The target is the putative pre-16S rRNA nuclease from Carboxydothermus hydrogenoformans.

Target sequence: MKVLGLDVGDKKIGVALSDELGLTAQGLTVIYRTSLKKDLEEIKKIIDLHHVTEVVIGYPRNMNGTAGPRAELVKRFARELYKFTGIKPVFWDERLSTVEAEKLLISGDISRRKRKKVIDKLAATLILSGYLNYKSKN

Starting nanobody, numbered sequentially along the chain: EVQLVESGGGLVQPGRSLTLSCAASGFTFSNYLSGWYRQAPGKQRELVAAIGRGNTSYADSVKGRFTISRDNAKNSIYLQMNSLRPEDTALYYCAINRVRLDGDSLIISRAYWGQGTQVTVSS

Structure prediction before any mutation:
């Protein structure tokens, strides 16, 4: 069964999906937010289509490691996702910033044009990749 | 199985230098994106430096002071840390993964991580 990774932003939700064995994270799509209900409906369709059994959401922290105002918005999103889907999301806070993510792509020899195509999915993909590594150890 | 072993950490005074090493078995570094990450107490893990086939990247906070390198014959990567500061105090991890595009799909392998080596910079 597959794991879904979410990067919940103000305007966009990045979506990543694992393989069946939890060995890779694939950037799947970007949801362009309109309303909470419609956002959740799109996520539910993805969950049902791919037989998702676990959802991980990136948990934003301030630079000093404390929870900020955005963390509260993400917590509210997670509660509504749980109500809507029946899947209680797991939070994962060990992720790269957008700046760090782009530096990683540069080192991986991904061109500027290609980086622009995938940057909106990258955070979700890295959140999921990190979670899969944690899960494989435990 | 891939195994990563970091070494070279320790307690040092500000302004001094250290070299971290990461030795790998079970794979060939030239086929993977490799990097150093660090995590200070109470902070998120951050990318310090990354090296691919021909490109390197550095966190802004270490640029000009730290240098990543790879020795394919020894199947190792290194982090040369100069002009160390107390804020560089952290657990430093070596990690590898593969980042590729399959068409327009971004695919990132599960990362392989070492156990970490502690660097403490204090007077």
């Amino acid at each position: 069964m597959k794991v879904l990774g979410l990067d919940v932003g103000d305007k966009k939700i990045g979506v990543a999906l694992s393989d069946e064995l939890g060995l890779t994270a694939q950037g799947l799509t970007v949801i362009y937010r309109t309303s909470l209900k419609k956002d959740l409906e799109e996520i539910k369709k993805i969950i049902d289509l791919h037989h998702v059994t676990e959802v991980v959401i990136g948990y934003p922290r301030n630079m000093n490691g404390t929870a900020g105002p955005r963390a509260e918005l993400v917590k509210r999103f997670a509660r509504e996702l749980y109500k809507f889907t029946g899947i209680k999301p797991v939070f994962w806070d060990e992720r790269l910033s957008t700046v760090e993510a782009e530096k990683l792509l540069i080192s991986g020899d991904i061109s500027r044009r290609k980086r622009k195509k995938v940057i909106d999915k990258l955070a979700a993909t890295l959140i999921l990749s990190g979670y899969l590594n944690y899960k494989s150890k435990n | 199985e891939v195994q990563l072993v970091e070494s070279g950490g320790g307690l040092v005074q500000p302004g001094r230098s250290l070299t971290l090493s990461c030795a790998a078995s079970g794979f060939t570094f030239s086929n993977y994106l490799s990097g150093w990450y660090r995590q200070a107490p109470g902070k998120q893990r951050e990318l310090v430096a990354a090296i691919g086939r021909g490109n390197t990247s550095y966190a802004d906070s270490v640029k000009g002071r730290f240098t990543i390198s790879r020795d394919n014959a020894k199947n190792s990567i290194y982090l040369q840390m100069n002009s160390l500061r107390p804020e560089d105090t952290a657990l430093y991890y070596c990690a590898i993964n593969r980042v590729r595009l399959d068409g327009d799909s971004l695919i990132i392998s599960r990362a392989y991580w070492g156990q970490g080596t502690q660097v403490t910079v204090s007077s």

Every structure here, and every gain, loss or tie in binding, was computed rather than measured.

The first mutant, bearing asparagine in place of Arg53 in the binder's CDR2, was predicted to engage the target less tightly than the starting design. The arginine had only grazed the target's Ser107 and Asp109, and the mutant could not be placed reliably, so the contacts offered no explanation. The starting design remained the reference, the best binder so far.

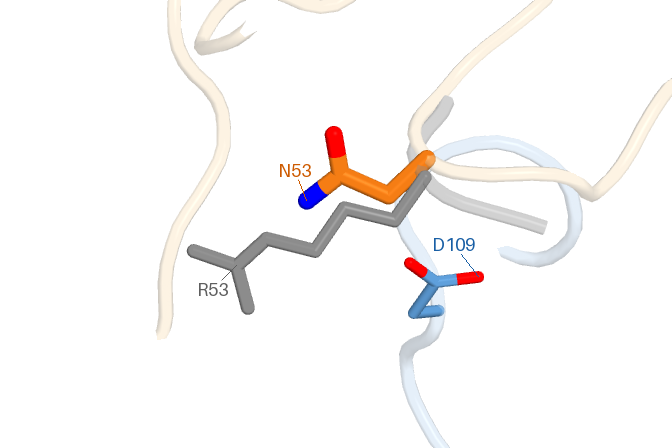
Asparagine (orange) in place of Arg53 (gray), with the target's Asp109 (blue). Each close-up shows one of several predicted models, with close polar atoms joined by dashes; a bond that most other predictions lack is treated as absent in the text.

Glutamine in place of Asn97, in CDR3, brought essentially no change in modelled affinity. The asparagine had no lasting target contact, while the longer glutamine reached the target's Ser129 with a hydrogen bond. The backbone of binder Ser109 lost its own bond to that serine, so gains and losses may have cancelled. The mutation was not kept.

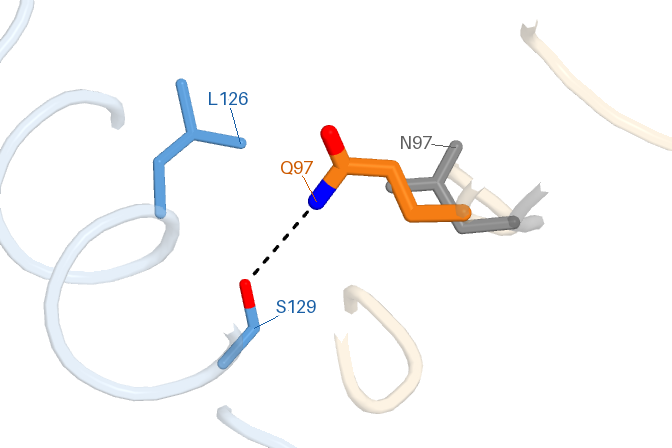
Glutamine in place of Asn97, with the target's Leu126 and Ser129.

For alanine in place of Asn55, in CDR2, predicted binding was far higher. The asparagine had rested on the target's Ser107 and hydrogen-bonded to Asp109 and the Ile106 backbone. With alanine the binder shifted, setting the methyl group against the target's Lys103 and Leu104. Binder Leu33 picked up target Leu105, and binder Glu46 moved away from the similarly negative target Glu100. A small side chain probably allowed a better overall seating, worth more than the lost hydrogen bonds. This mutant became the reference.

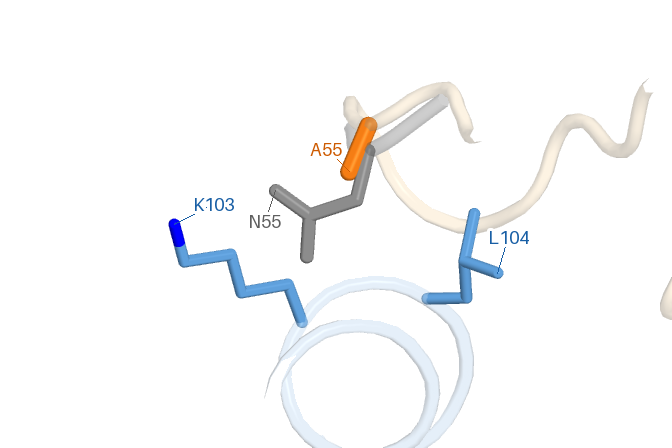
Alanine in place of Asn55, with the target's Lys103 and Leu104 and the old binder overlaid on the new pose.

Leucine in place of Ile108, in CDR3, was expected to leave the binder about as able to bind. Both residues made a backbone hydrogen bond with the target's Ala25 and touched its Ser129, although leucine no longer met Thr125. The backbone pairing apparently tolerated either hydrophobic shape. Isoleucine stayed.

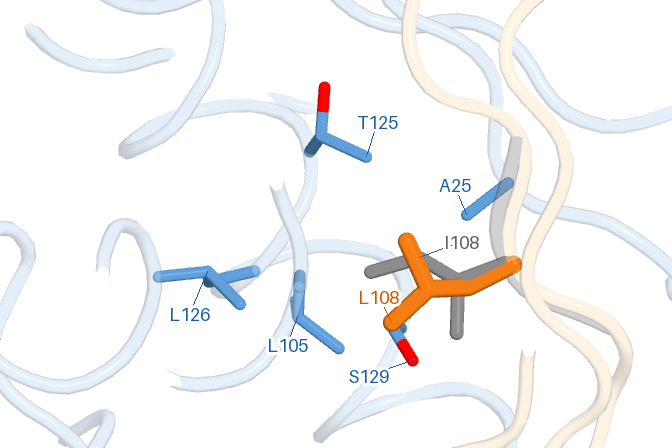
Leucine in place of Ile108, with the target's Ala25, Thr125 and Ser129.

Let's return to asparagine in place of Arg53, this time alongside Ala55. It helped predicted binding. Arginine had offered a backbone hydrogen bond to the target's Leu104, whereas asparagine nestled against that leucine and bonded to the backbone of target Lys103 and Ile106. A short amide is well suited to exposed backbone groups, and the shifted pose probably brought these within reach. A mutation that had hurt the starting design now joined the reference.

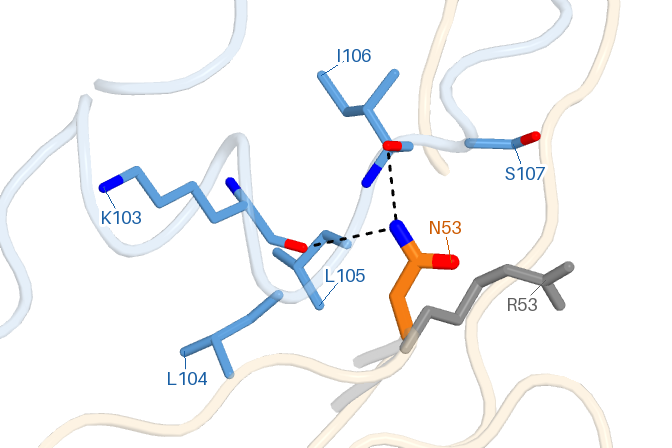
Asparagine in place of Arg53, with the target's Lys103, Leu104 and Ile106.

The binder bearing lysine in place of Arg98, in CDR3, was computed to hold the target about as tightly as the reference. Neither positive side chain kept a target contact. Nearby loop residues lost contacts with the target's Lys114 and Asn133 at no evident cost. Arginine was retained.

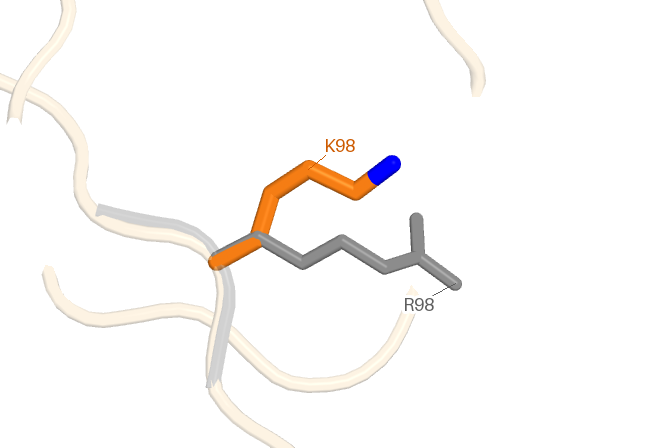
Lysine in place of Arg98, with no target residue near enough to show.

Alanine in place of Ser57, in CDR2, gave no real change in predicted affinity. Serine had both touched and hydrogen-bonded to the target's Glu100, and alanine kept only the touch. Either that bond was worth little, or a new one from binder Arg45 to the backbone of target Asn133 compensated. The reference kept serine.

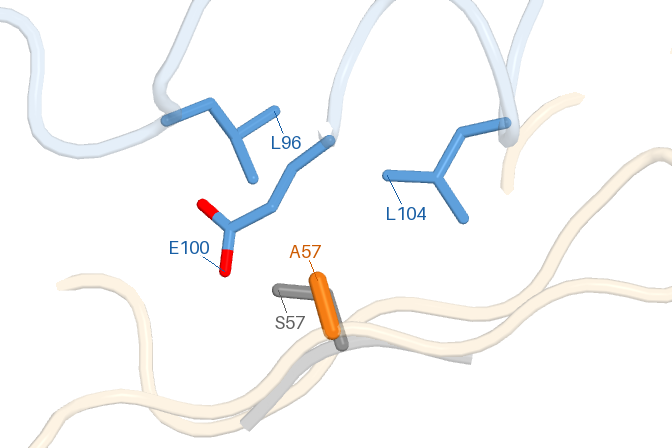
Alanine in place of Ser57, with the target's Leu96, Glu100 and Leu104.

For serine in place of Phe29, in CDR1, modelled binding was steady. Neither residue engaged the target consistently, which may be why so different a side chain mattered so little. New framework contacts with the target's Tyr134 and Lys137 brought no clear benefit, and the mutation was set aside.

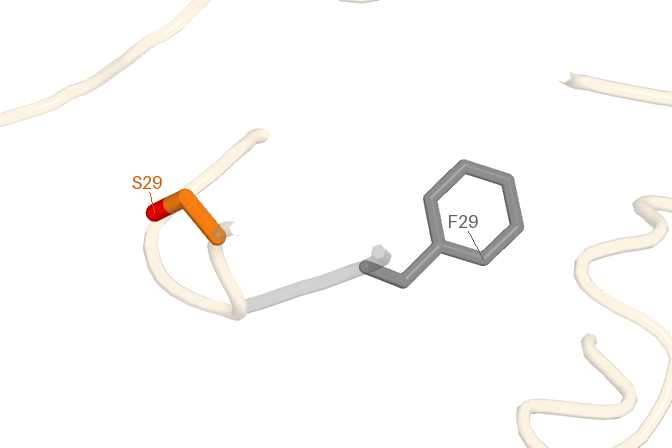
Serine in place of Phe29, with the old binder overlaid on the new pose and no target residue near enough to show.

Glutamine in place of Leu101, in CDR3, was predicted to leave binding much as it was. Leucine had lain against the target's Ile110, Lys114 and Val118, and the more polar glutamine kept only Ile110. Binder Leu106 took up the contact with Val118, perhaps covering the loss. Leu101 stayed.

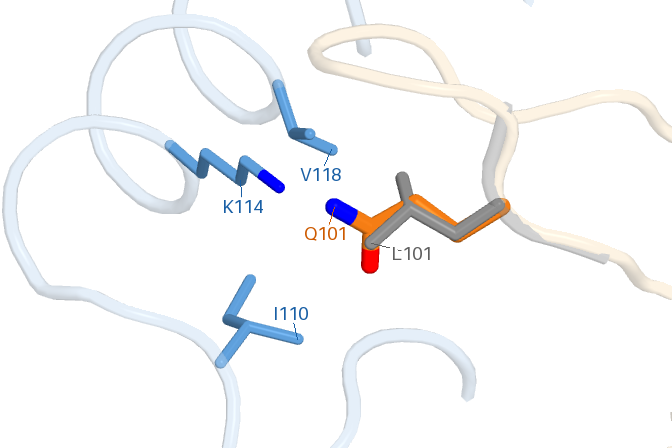
Glutamine in place of Leu101, with the target's Ile110, Lys114 and Val118.

Consider valine in place of Gly52, in CDR2. It hurt predicted binding badly. Glycine had only brushed the target's Lys103 and Leu104, while valine pressed on Leu104 and made a backbone hydrogen bond to Ser107. Next door, however, binder Asn53 lost its hold on target Lys103 and Leu104, and binder Leu33 lost target Leu105. The added bulk seems to have unseated more valuable neighbours, and the mutant was dropped.

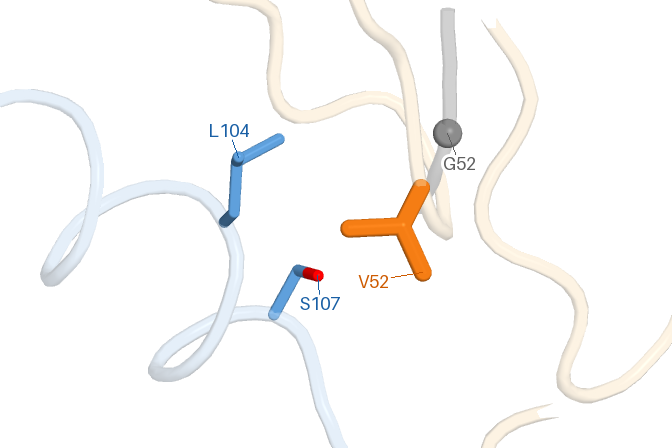
Valine in place of Gly52, with the target's Leu104 and Ser107.

The binder bearing glutamine in place of Asp104, leucine in place of Ser105 and glutamine in place of Ile108 was predicted to engage the target far less tightly than the reference. In CDR3, Asp104 had formed a salt bridge with target Lys117, Ser105 had hydrogen-bonded to target Gly27 and Lys121, and Ile108 had leaned on target Thr125 and Ser129. The mutant yielded no trustworthy pose and was discarded. Removing a charge, a hydroxyl and a hydrophobic contact together plausibly undid the loop's grip, but no single mutation could be blamed.

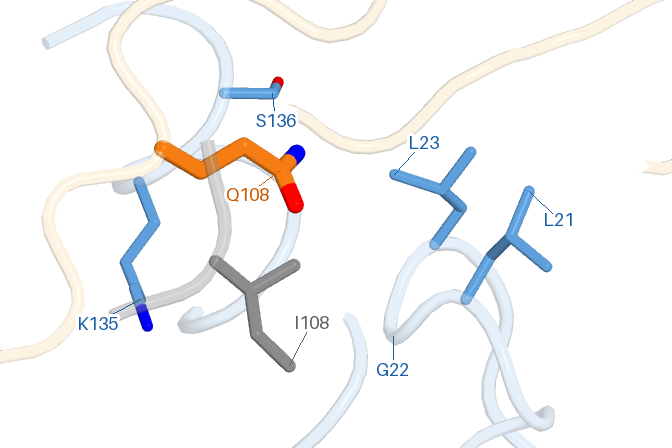
Glutamine in place of Ile108, with the target's Leu21, Gly22, Leu23, Lys135 and Ser136 and the old binder overlaid on the new pose.

Histidine in place of Tyr58, in CDR2, produced no appreciable change in computed affinity. Both rings merely skimmed the target's Glu100, so the position seemed peripheral. A few added contacts elsewhere made no clear difference, and tyrosine remained.

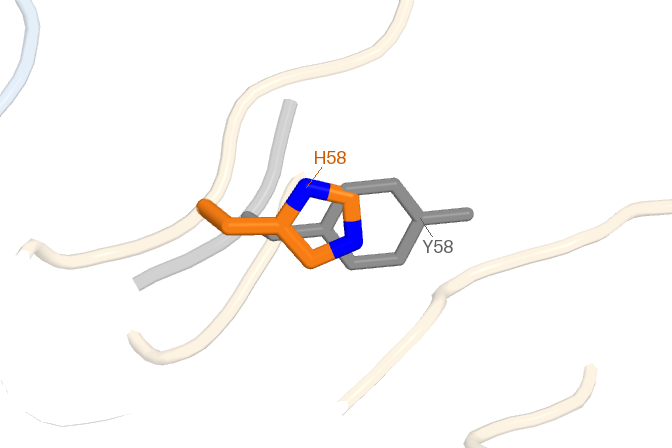
Histidine in place of Tyr58, with no target residue near enough to show.

For glycine in place of Asn53, in CDR2, predicted binding was far lower. The hydrogen bonds to the backbone of target Lys103 and Ile106 vanished, leaving a backbone bond to Leu104. Farther off, binder Leu101 lost target Lys114 and Val118. This supported the idea that the amide anchored CDR2 in this pose, though glycine's flexibility may also have contributed. Asparagine stayed.

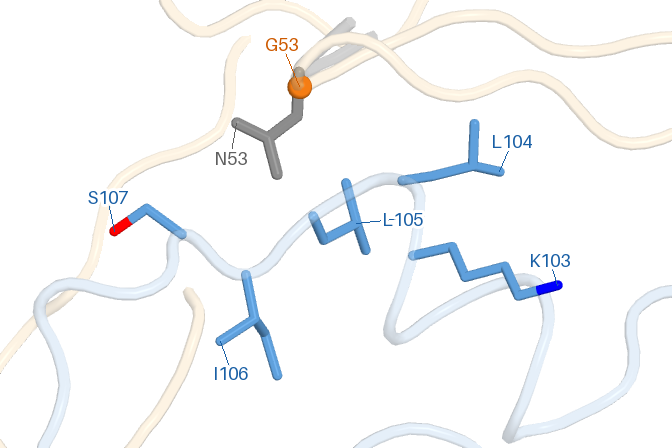
Glycine in place of Asn53, with the target's Lys103, Leu104 and Ile106.

Valine in place of Ile107, in CDR3, was expected to leave the binder about equally able to bind. Both sat against Thr24 and Gln26 on a target strand. Both are also beta-branched and favor an extended backbone, which probably made them interchangeable. The reference was unchanged.

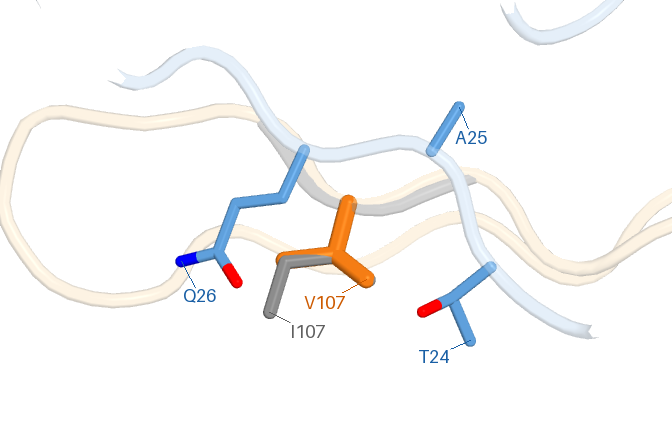
Valine in place of Ile107, with the target's Thr24, Ala25 and Gln26.

Let's talk about phenylalanine in place of Ala55, in CDR2. It sharply reduced modelled binding. Alanine had touched the target's Lys103, and the ring spread across Glu100, Lys103 and Leu104. Yet binder Leu33 came off target Leu104 and Leu105, and binder Asn53 lost its bond to target Lys103. The ring probably acted as a wedge, and it was not kept.

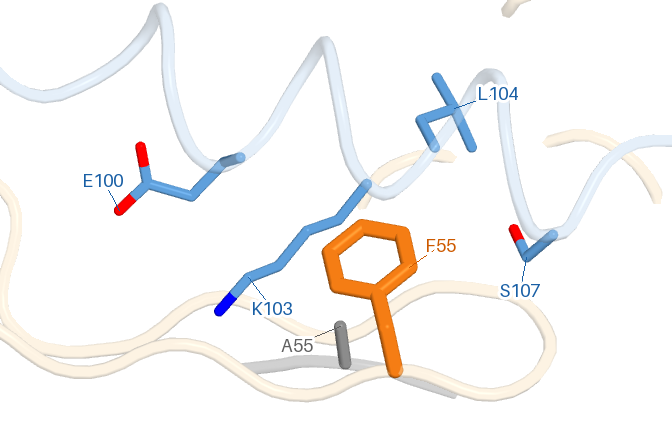
Phenylalanine in place of Ala55, with the target's Glu100, Lys103 and Leu104.

The binder bearing leucine in place of Ala55 was computed to engage the target far less tightly than the reference. Leucine hardly met the target's Lys103 and Leu104, and binder Asn53 lost both its hydrogen bonding and its packing. Asparagine, phenylalanine and leucine had all fared much worse than alanine here, suggesting that small size mattered more than hydrophobicity. Alanine stayed.

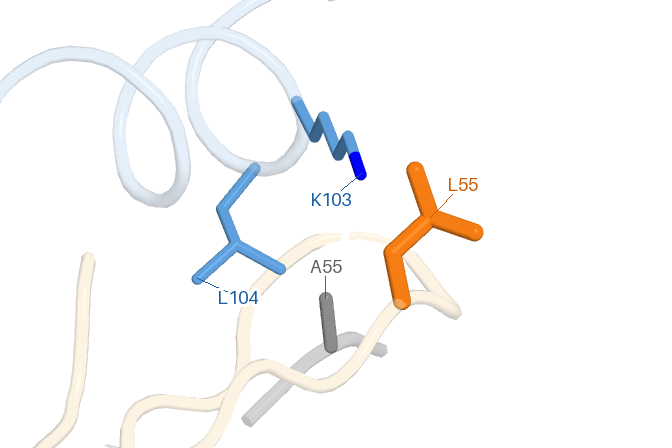
Leucine in place of Ala55, with the target's Lys103 and Leu104.

Glutamine in place of Asp102, in CDR3, left predicted affinity roughly level. Aspartate had made only glancing contact with the target's Gln26, and glutamine found no regular partner, so this charge appeared dispensable. The mutation was not adopted.

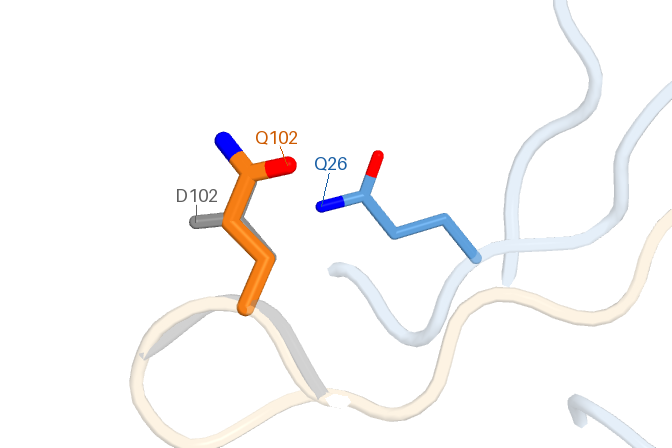
Glutamine in place of Asp102, with the target's Gln26.

For alanine in place of Ser57 in CDR2, together with glutamine in place of Asn97 and tryptophan in place of Ser109 in CDR3, predicted binding was higher. Ala57 stayed against target Glu100 without serine's hydrogen bond, and position 97 switched its hydrogen bond from target Asn133 to Ser129. Where Ser109 had scarcely reached the target, tryptophan laid its broad ring on Thr24.

Tryptophan was a tempting explanation, since the other two mutations had been neutral alone. But it was never tested by itself, and Gln97 had been tried only on the starting design, so the credit belonged to the combination. All three entered the reference.

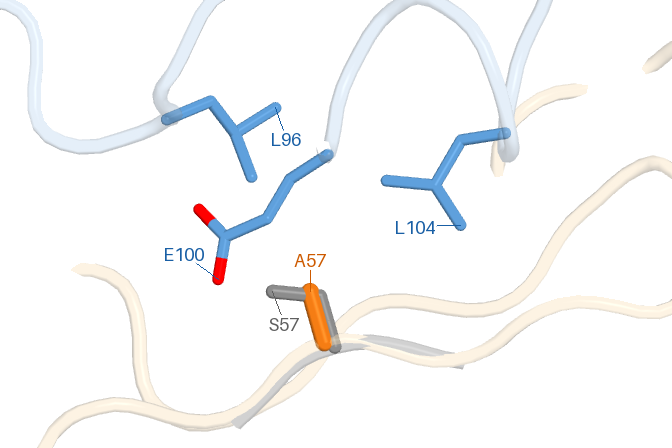
Alanine in place of Ser57, with the target's Leu96, Glu100 and Leu104.

Aspartate in place of Ala57, in CDR2, was predicted to leave the binder less able to bind. Like alanine it touched the target's Glu100, but it put one negative charge beside another. Binder Leu33 also lost target Leu105. Uncharged serine and alanine had performed alike here, making repulsion the likely cause. The reference kept alanine.

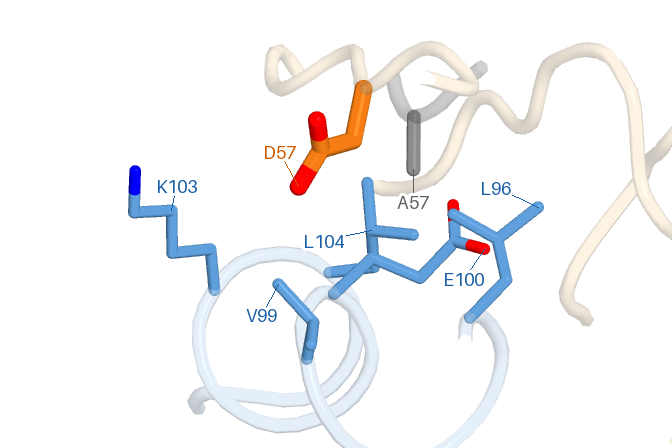
Aspartate in place of Ala57, with the target's Leu96, Glu100 and Leu104.

The best design overall carried Asn53, Ala55, Ala57, Gln97 and Trp109. It had a confidently modelled interface and was predicted to bind far better than the starting nanobody.

Final sequence: EVQLVESGGGLVQPGRSLTLSCAASGFTFSNYLSGWYRQAPGKQRELVAAIGNGATAYADSVKGRFTISRDNAKNSIYLQMNSLRPEDTALYYCAIQRVRLDGDSLIIWRAYWGQGTQVTVSS

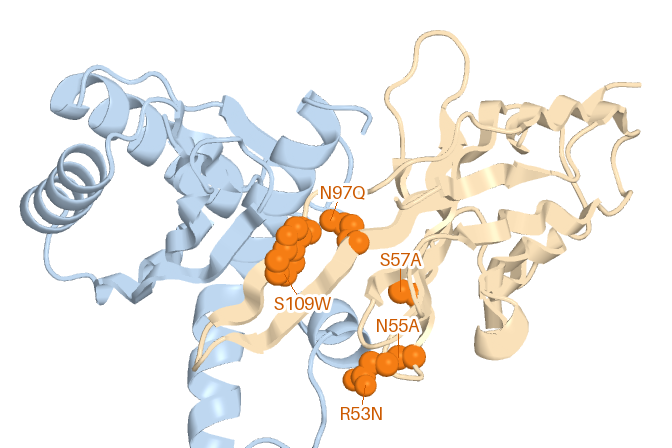
The final complex, with the target in pale blue, the binder in pale orange and the side chains that differ from the start as orange spheres.

The predictions favor a binder whose CDR2 sits close against the target helix carrying Glu100, Lys103 and Leu104. On the binder, that means glycine at 52, alanine at 55 and, once that alanine is present, asparagine at 53 to bond with the target's backbone. Position 57 suits a small, uncharged residue, and Leu33 adds hydrophobic contact with the target's Leu104 and Leu105.

They also favor an extended CDR3 whose residues 106, 108 and 110 pair backbone to backbone with the target's Gly27, Ala25 and Leu23. Similar aliphatic residues are tolerated at binder positions 107 and 108, while Asp104 and Ser105 supply polar partners for the target's Lys117 and Lys121. Binder Gln97 and Trp109 are favored as a set with Ala57. The swaps tried at 29, 58, 98, 101 and 102 made little difference.

The changes to avoid in the binder, by these predictions, are bulk at 52 or 55, loss of the amide at 53, a negative charge at 57, and stripping the charge, hydroxyl and hydrophobic group from 104, 105 and 108 together.